The target is a YcgJ family protein from Serratia.

Target sequence: MSTRQWISRAGWRRGCLFFCVALGVTGAAAAANETALFFPDETPHVVCDATAGFCADAQGISFGLTALYLGAPAQDALLSRLAQAPMGALKRFTLSNGALCDSRLSACFTDASAQQRDVTLTRRLFGE

Starting nanobody (VHH), numbered sequentially along the chain: QVQLQESGGGLVQAGGSLRLSCAASGNISSFSFIGWYRQAPGKERELVASITSDGGTYYADSVKGRFTISRDNAKNTVYLQMNSLKPEDTAVYYCAAELRVDDDDVDIPVPGGLYWGQGTQVTVSS

Computed backbone of the complex, before any changes:
């Protein structure tokens, strides 16, 4: 009466699970990259967000500027995401740092509650 | 509806020149962005050169100093002058334009895309 096969298989599978869990934790640190926002020097009043996957100006999200600064693949992804979106979806947008900008208000806010104006971002995008 | 028509492509020897034209059915001063893209077989489409409504220009590093984008509002046309052509410039070249209307309630076509031309083939032989 031999039960030897059961013990050997159970021990092997535990080691594999612990490896997968440990690798998952390190991924969170890479997701905290705040350098994804930039402001092209040659085109004033433009913000680009590589994490959110778009560029915008005072009139809102721009497919042309997205291609220019983030590349044609980023433009294609943005077109697919916004294929059914109304015009207003381009004029009000959230950046990866949590800021909300609204071209109809000519203002950016520190978060989606729109209760605190982001003075620096508003000036850089709208020239105020 | 806006339509774009490319012309001026063809076969040329390395070191030669071509001038591409993009004729628009609408007023080109209304476009916020007009760009020339190219796509070689098996490669992703890339932006080669662009011009904005305020006259700002962009060139991909691979074409800087060789290509010049310009526009003629009277002819409703954007040009790409391509000099010192190389075999790696071989591709289909597309004109694309972005129209942005600053009107809150006008029923304008969904801004889910650029307006594209059909493309014109450029082939540079060694």

Every structure and binding outcome here is computed, not measured.

## Mutant 1: G113K

Q: What does G113K, in the binder's CDR3, do to the starting design?

A: The mutant is predicted to bind far worse. G113 only grazes target F63, and with lysine the binder cannot be placed reliably. The loop may need glycine's small size or flexibility here. The starting design remains the baseline.

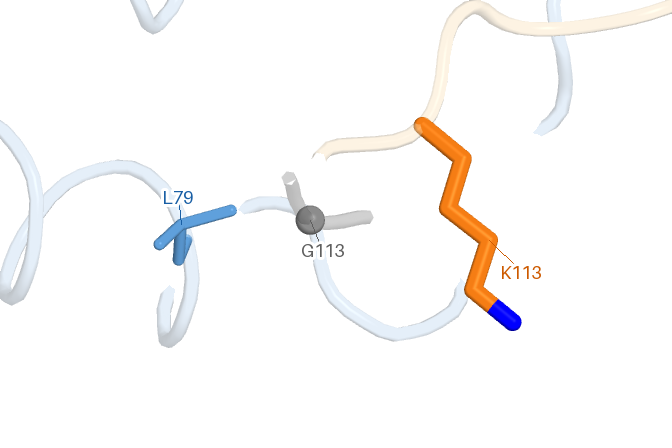
G113K overlaid on the earlier pose near target L79, with the old residue gray, the new one orange and target residues blue. Each close-up shows one of several predicted models, with close polar atoms joined by dashes; the discussion ignores those that don't recur across predictions.

## Mutant 2: V101E

Q: How does V101E, which adds an acid to CDR3, fare?

A: It is strongly disfavored by the calculation and is dropped. Binder V101 has only marginal contact with target K91. Glutamate might seem a natural partner for that lysine, but no dependable binding mode emerges, and the contacts do not explain why.

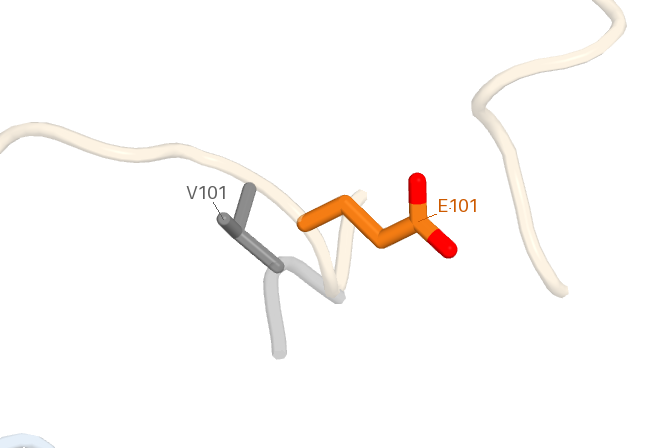
V101E overlaid on the earlier pose, with no target residue near enough to draw.

## Mutant 3: D104F

Q: What happens when D104F trades a CDR3 acid for an aromatic ring?

A: The modelled interface deteriorates sharply, so the baseline stands. Binder D104 lies against target R104 and forms a salt bridge with it. Phenylalanine cannot supply that charge pairing, which may be why the mutant's placement becomes uncertain.

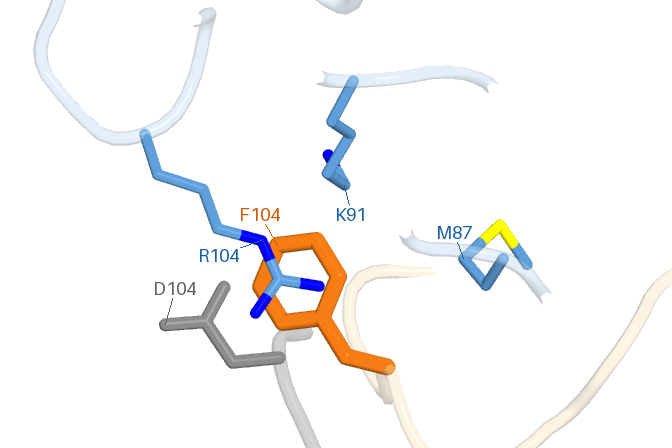
D104F overlaid on the earlier pose, with target M87, K91 and R104.

## Mutant 4: L114R

Q: What is the effect of L114R in CDR3?

A: This mutant is expected to be a weaker binder and is set aside. Binder L114 lightly brushes target F63, Q75 and L79, while arginine yields no trustworthy complex. A charge probably suits this largely hydrophobic patch poorly.

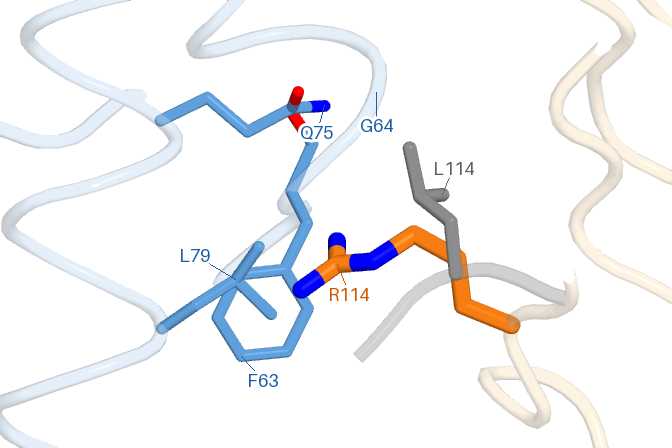
L114R overlaid on the earlier pose, with target F63, G64, Q75 and L79.

## Mutant 5: Y58K

Q: How does the design respond to Y58K in CDR2?

A: It is predicted to bind better, and the mutant becomes the baseline. Binder Y58 rests against target L68. Lysine keeps that contact and also reaches target E42, forming a salt bridge. Elsewhere, binder F33, Y37 and L47 gain packing against target L68, Q75 and A67, respectively. The benefit plausibly comes from both the charge pair and the closer fit nearby.

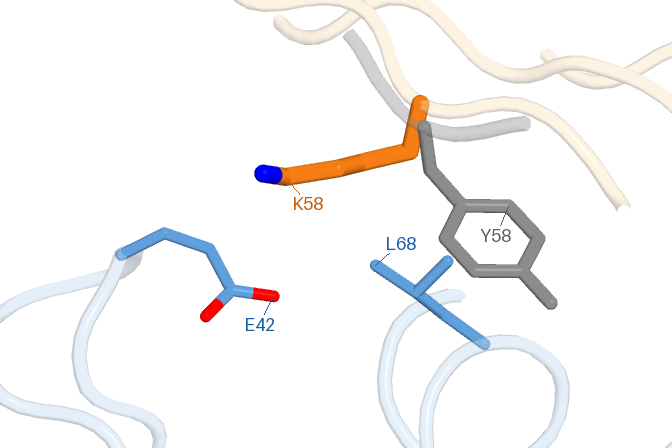
Y58K with target E42 and L68.

## Mutant 6: G112A

Q: What comes of adding a methyl group to CDR3 with G112A?

A: The mutation is predicted to be beneficial and joins Y58K in the baseline. Neither glycine nor alanine here makes lasting contact with the target, so contacts do not explain the gain. Alanine restricts the backbone and might steady the loop.

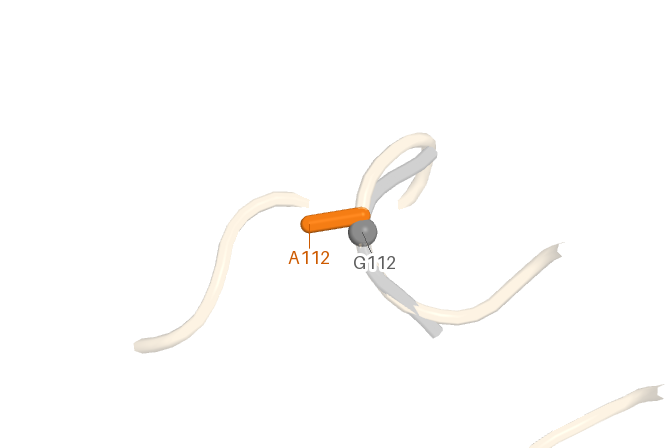
G112A, with no target residue within drawing range.

## Mutant 7: V106T

Q: Where does V106T, in CDR3, leave the design?

A: It is predicted to bind about as well, and the baseline keeps valine. Both residues form backbone-to-backbone hydrogen bonds with target M87 and G88 and sit against G88, though threonine loses packing with target K91. That side-chain contact appears to matter little.

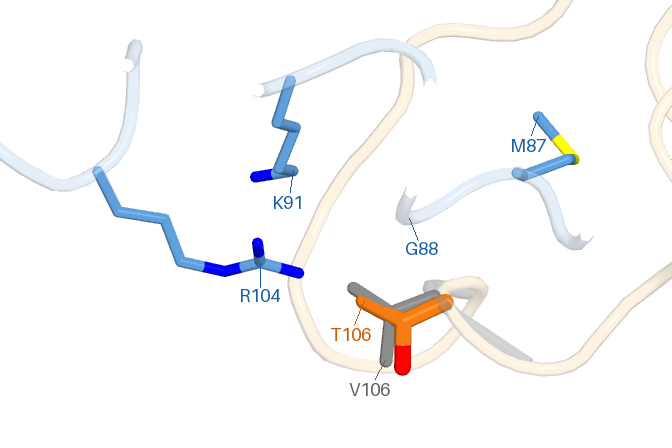
V106T with target M87, G88, K91 and R104.

## Mutant 8: T52L/L114F

Q: What does T52L/L114F do, changing CDR2 and CDR3 together?

A: The modelled interface improves, and both mutations enter the baseline. Binder T52 has no stable contact, whereas L52 reaches target L68. Binder L114 by now packs against target F63 and L79, and F114 extends this to Q75. Binder Y37 also gains target A72, while binder F33 loses target L65 and binder R45 loses a hydrogen bond to Q75.

Fuller hydrophobic packing is a likely explanation, but neither mutation is tested alone, so neither can take the credit.

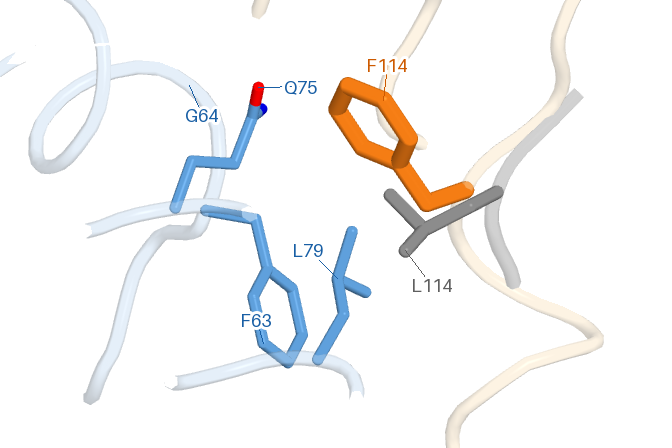
L114F with target F63, G64, Q75 and L79.

## Mutant 9: V110S

Q: How does V110S, placing a small polar residue in CDR3, compare?

A: It is predicted to be neutral and is not kept. Binder V110 nestles among target F63, L82, A85, M87 and L90, with a backbone hydrogen bond to A85. Serine holds none of these contacts, and binder Y37, E98 and R100 also lose interactions. The contacts do not explain why so much loss costs so little.

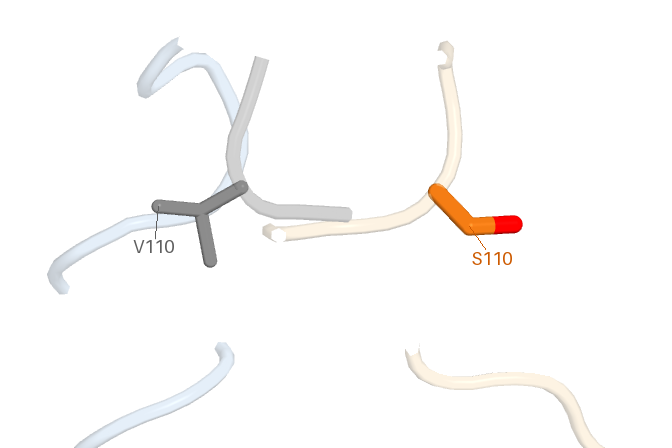
V110S, with the old binder overlaid on the new pose and no target residue close enough to draw.

## Mutant 10: S50A

Q: What follows when S50A removes a hydroxyl from CDR2?

A: The calculation neither favors nor disfavors it, leaving the baseline unchanged. Binder S50 just skims target L68, and alanine makes no persistent contact, so there seems little to lose.

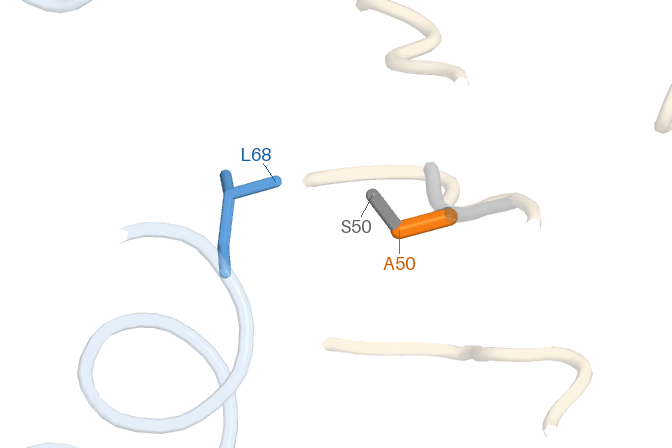
S50A with target L68.

## Mutant 11: I108R

Q: How does a positive charge in CDR3, through I108R, play out?

A: Predicted binding stays about level, and I108 is retained. Arginine preserves the backbone hydrogen bond to target M87 but gives up isoleucine's packing against it. Meanwhile, binder L52 moves from target L68 to L65. The packing at binder position 108 seems dispensable.

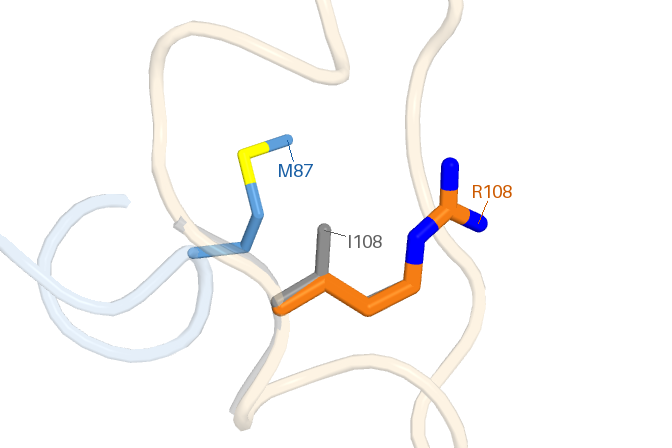
I108R with target M87.

## Mutant 12: P111T

Q: What does replacing a CDR3 proline, in P111T, bring?

A: The mutant is expected to be neither a stronger nor a weaker binder, so proline stays. Binder P111 leans on target A83, which threonine scarcely reaches. A new contact between binder framework residue E44 and target P73 may offset that loss.

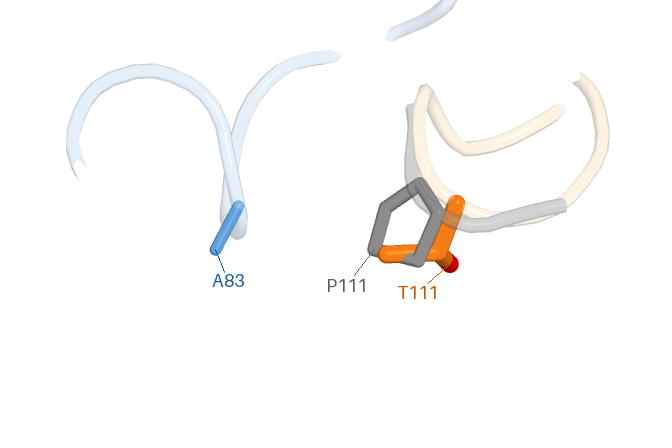
P111T with target A83.

## Mutant 13: D107L

Q: What if D107L swaps a CDR3 acid for a hydrophobic residue?

A: The predicted effect is neutral, and the baseline holds. Binder D107 has only a glancing contact with target P86, and leucine finds no steady partner. Binder R100 loses its hydrogen bond to the backbone of target Q59, apparently at little cost.

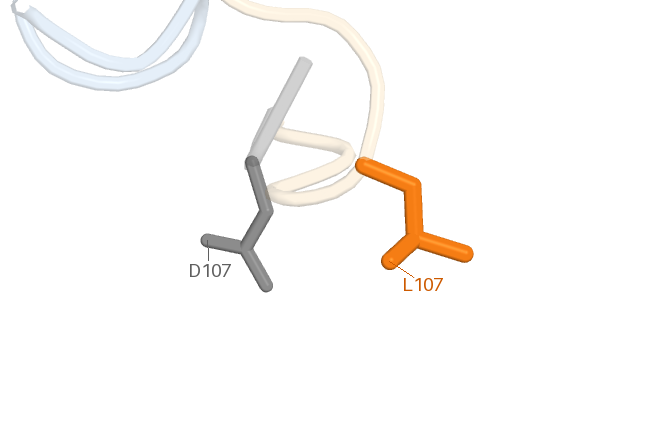
D107L, with the old binder overlaid on the new pose and no target residue in drawing range.

## Mutant 14: V106S

Q: How does V106S, in CDR3, measure up?

A: It is predicted to bind much like the baseline and is not adopted. The backbone hydrogen bonds from binder V106 to target M87 and G88 disappear, leaving faint contacts with target P86, M87, G88 and R104. Those bonds, which threonine preserves, therefore seem inessential too.

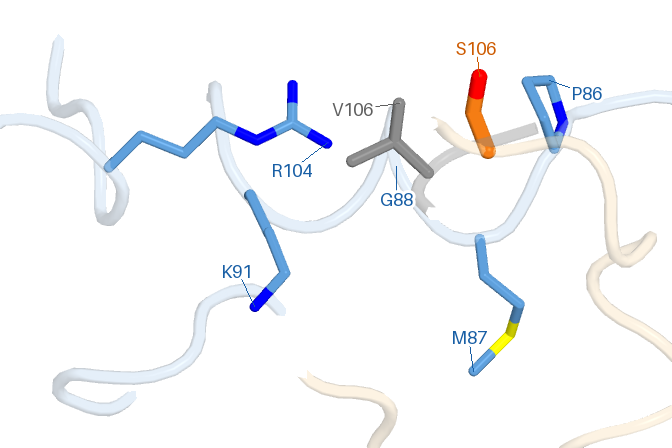
V106S with target P86, M87, G88, K91 and R104.

## Mutant 15: V110L

Q: What results from enlarging a CDR3 side chain with V110L?

A: The modelled interface is no better or worse, so valine remains. Of valine's hydrophobic cluster, leucine keeps only target M87. Binder I108 loses its packing and backbone bond with M87, and binder R100 its bond to target Q59. The level outcome is not evident from these contacts.

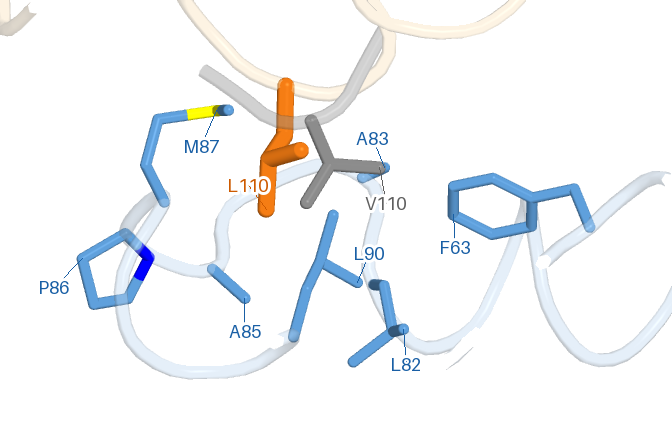
V110L with target F63, L82, A83, A85, P86, M87 and L90.

## Mutant 16: E98N/V110L

Q: How does the CDR3 pair E98N/V110L fare?

A: It is predicted to be strongly deleterious and is discarded. Binder E98 packs against target S62 and F63 and hydrogen-bonds to S62 and the backbone of F63 and G64, while binder V110 occupies its hydrophobic cluster. The mutant has no reliable placement.

Since V110L alone is neutral, suspicion falls on E98N, by itself or in combination. Asparagine is shorter and uncharged, and probably cannot reproduce glutamate's hydrogen bonds.

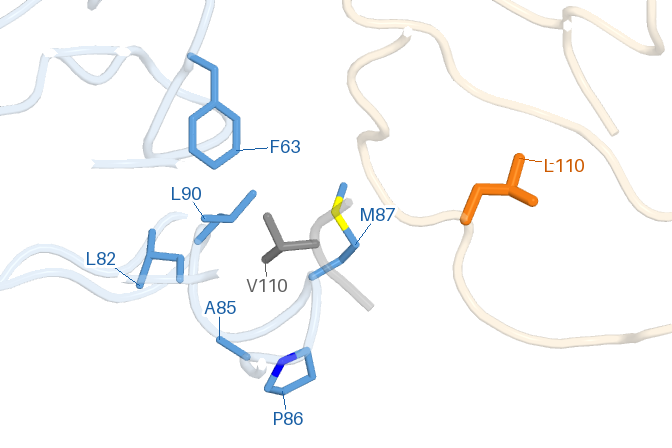
V110L from the double mutant, overlaid on the earlier pose with target F63, L82, A85, P86, M87 and L90.

## Mutant 17: V110N

Q: What does an amide in CDR3, introduced by V110N, change?

A: The calculation shows no clear preference, and the baseline stays. Asparagine loses valine's target contacts and the binder shifts. Binder R100, V101 and I108 lose hydrogen bonds to target Q59, K91 and M87, respectively, while binder L52 gains target L65. As with serine and leucine, valine's snug fit appears optional.

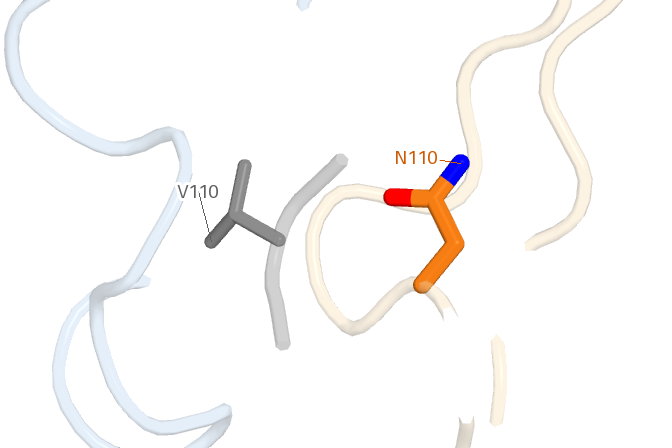
V110N, with the old binder overlaid on the new pose and no target residue near enough to show.

## Mutant 18: L99M

Q: What is the outcome of L99M in CDR3?

A: The mutant is expected to be an equally strong binder and is not carried forward. Leucine and methionine both merely brush target M87, consistent with a minor role at the interface.

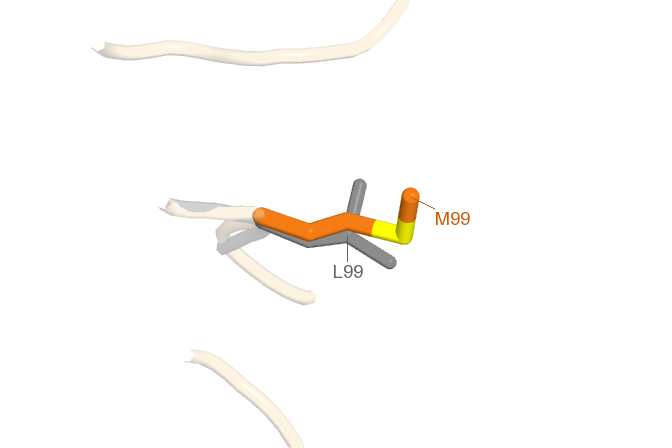
L99M, with no target residue close enough to appear.

## What the target wants

The best design carries T52L/Y58K/G112A/L114F. It is predicted to bind far better than the starting nanobody, with a confidently modelled interface.

Final sequence: QVQLQESGGGLVQAGGSLRLSCAASGNISSFSFIGWYRQAPGKERELVASILSDGGTKYADSVKGRFTISRDNAKNTVYLQMNSLKPEDTAVYYCAAELRVDDDDVDIPVPAGFYWGQGTQVTVSS

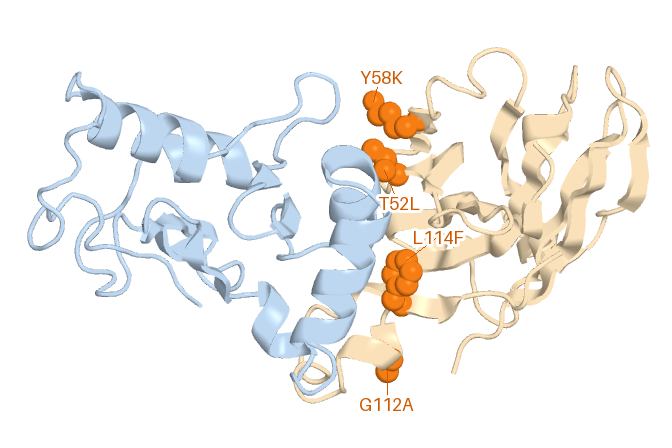
The final complex, with the target pale blue, the binder pale orange and side chains that differ from the start as orange spheres.

The predictions favor hydrophobic coverage of the target's helices. Binder F114 covers target F63, Q75 and L79, and binder Y37 meets target A67, A72 and Q75. Binder L47, L52 and the aliphatic stem of K58 gather around target L68. Leucine at 52 and phenylalanine at 114 are supported as a pair. Lysine is favored over tyrosine at 58, although its salt bridge to target E42 does not persist in the final model.

The favored design also has well-placed polar anchors. Binder E98 hydrogen-bonds to the target's S62 to G64 stretch, and binder R100 and R45 form salt bridges with target D57 and D76, respectively. Alanine is preferred to glycine at binder position 112, possibly for loop shape.

Binder V106, I108, V110 and P111 line the target from L82 to L90, yet every single substitution tried at these positions is predicted to be neutral. A residue with extensive contacts is not necessarily required.

The calculation disfavors the binder mutations V101E, G113K and L114R, which all put charges where contact is light. It also argues against E98N, at least alongside V110L, and against D104F, tested where D104 pairs with target R104.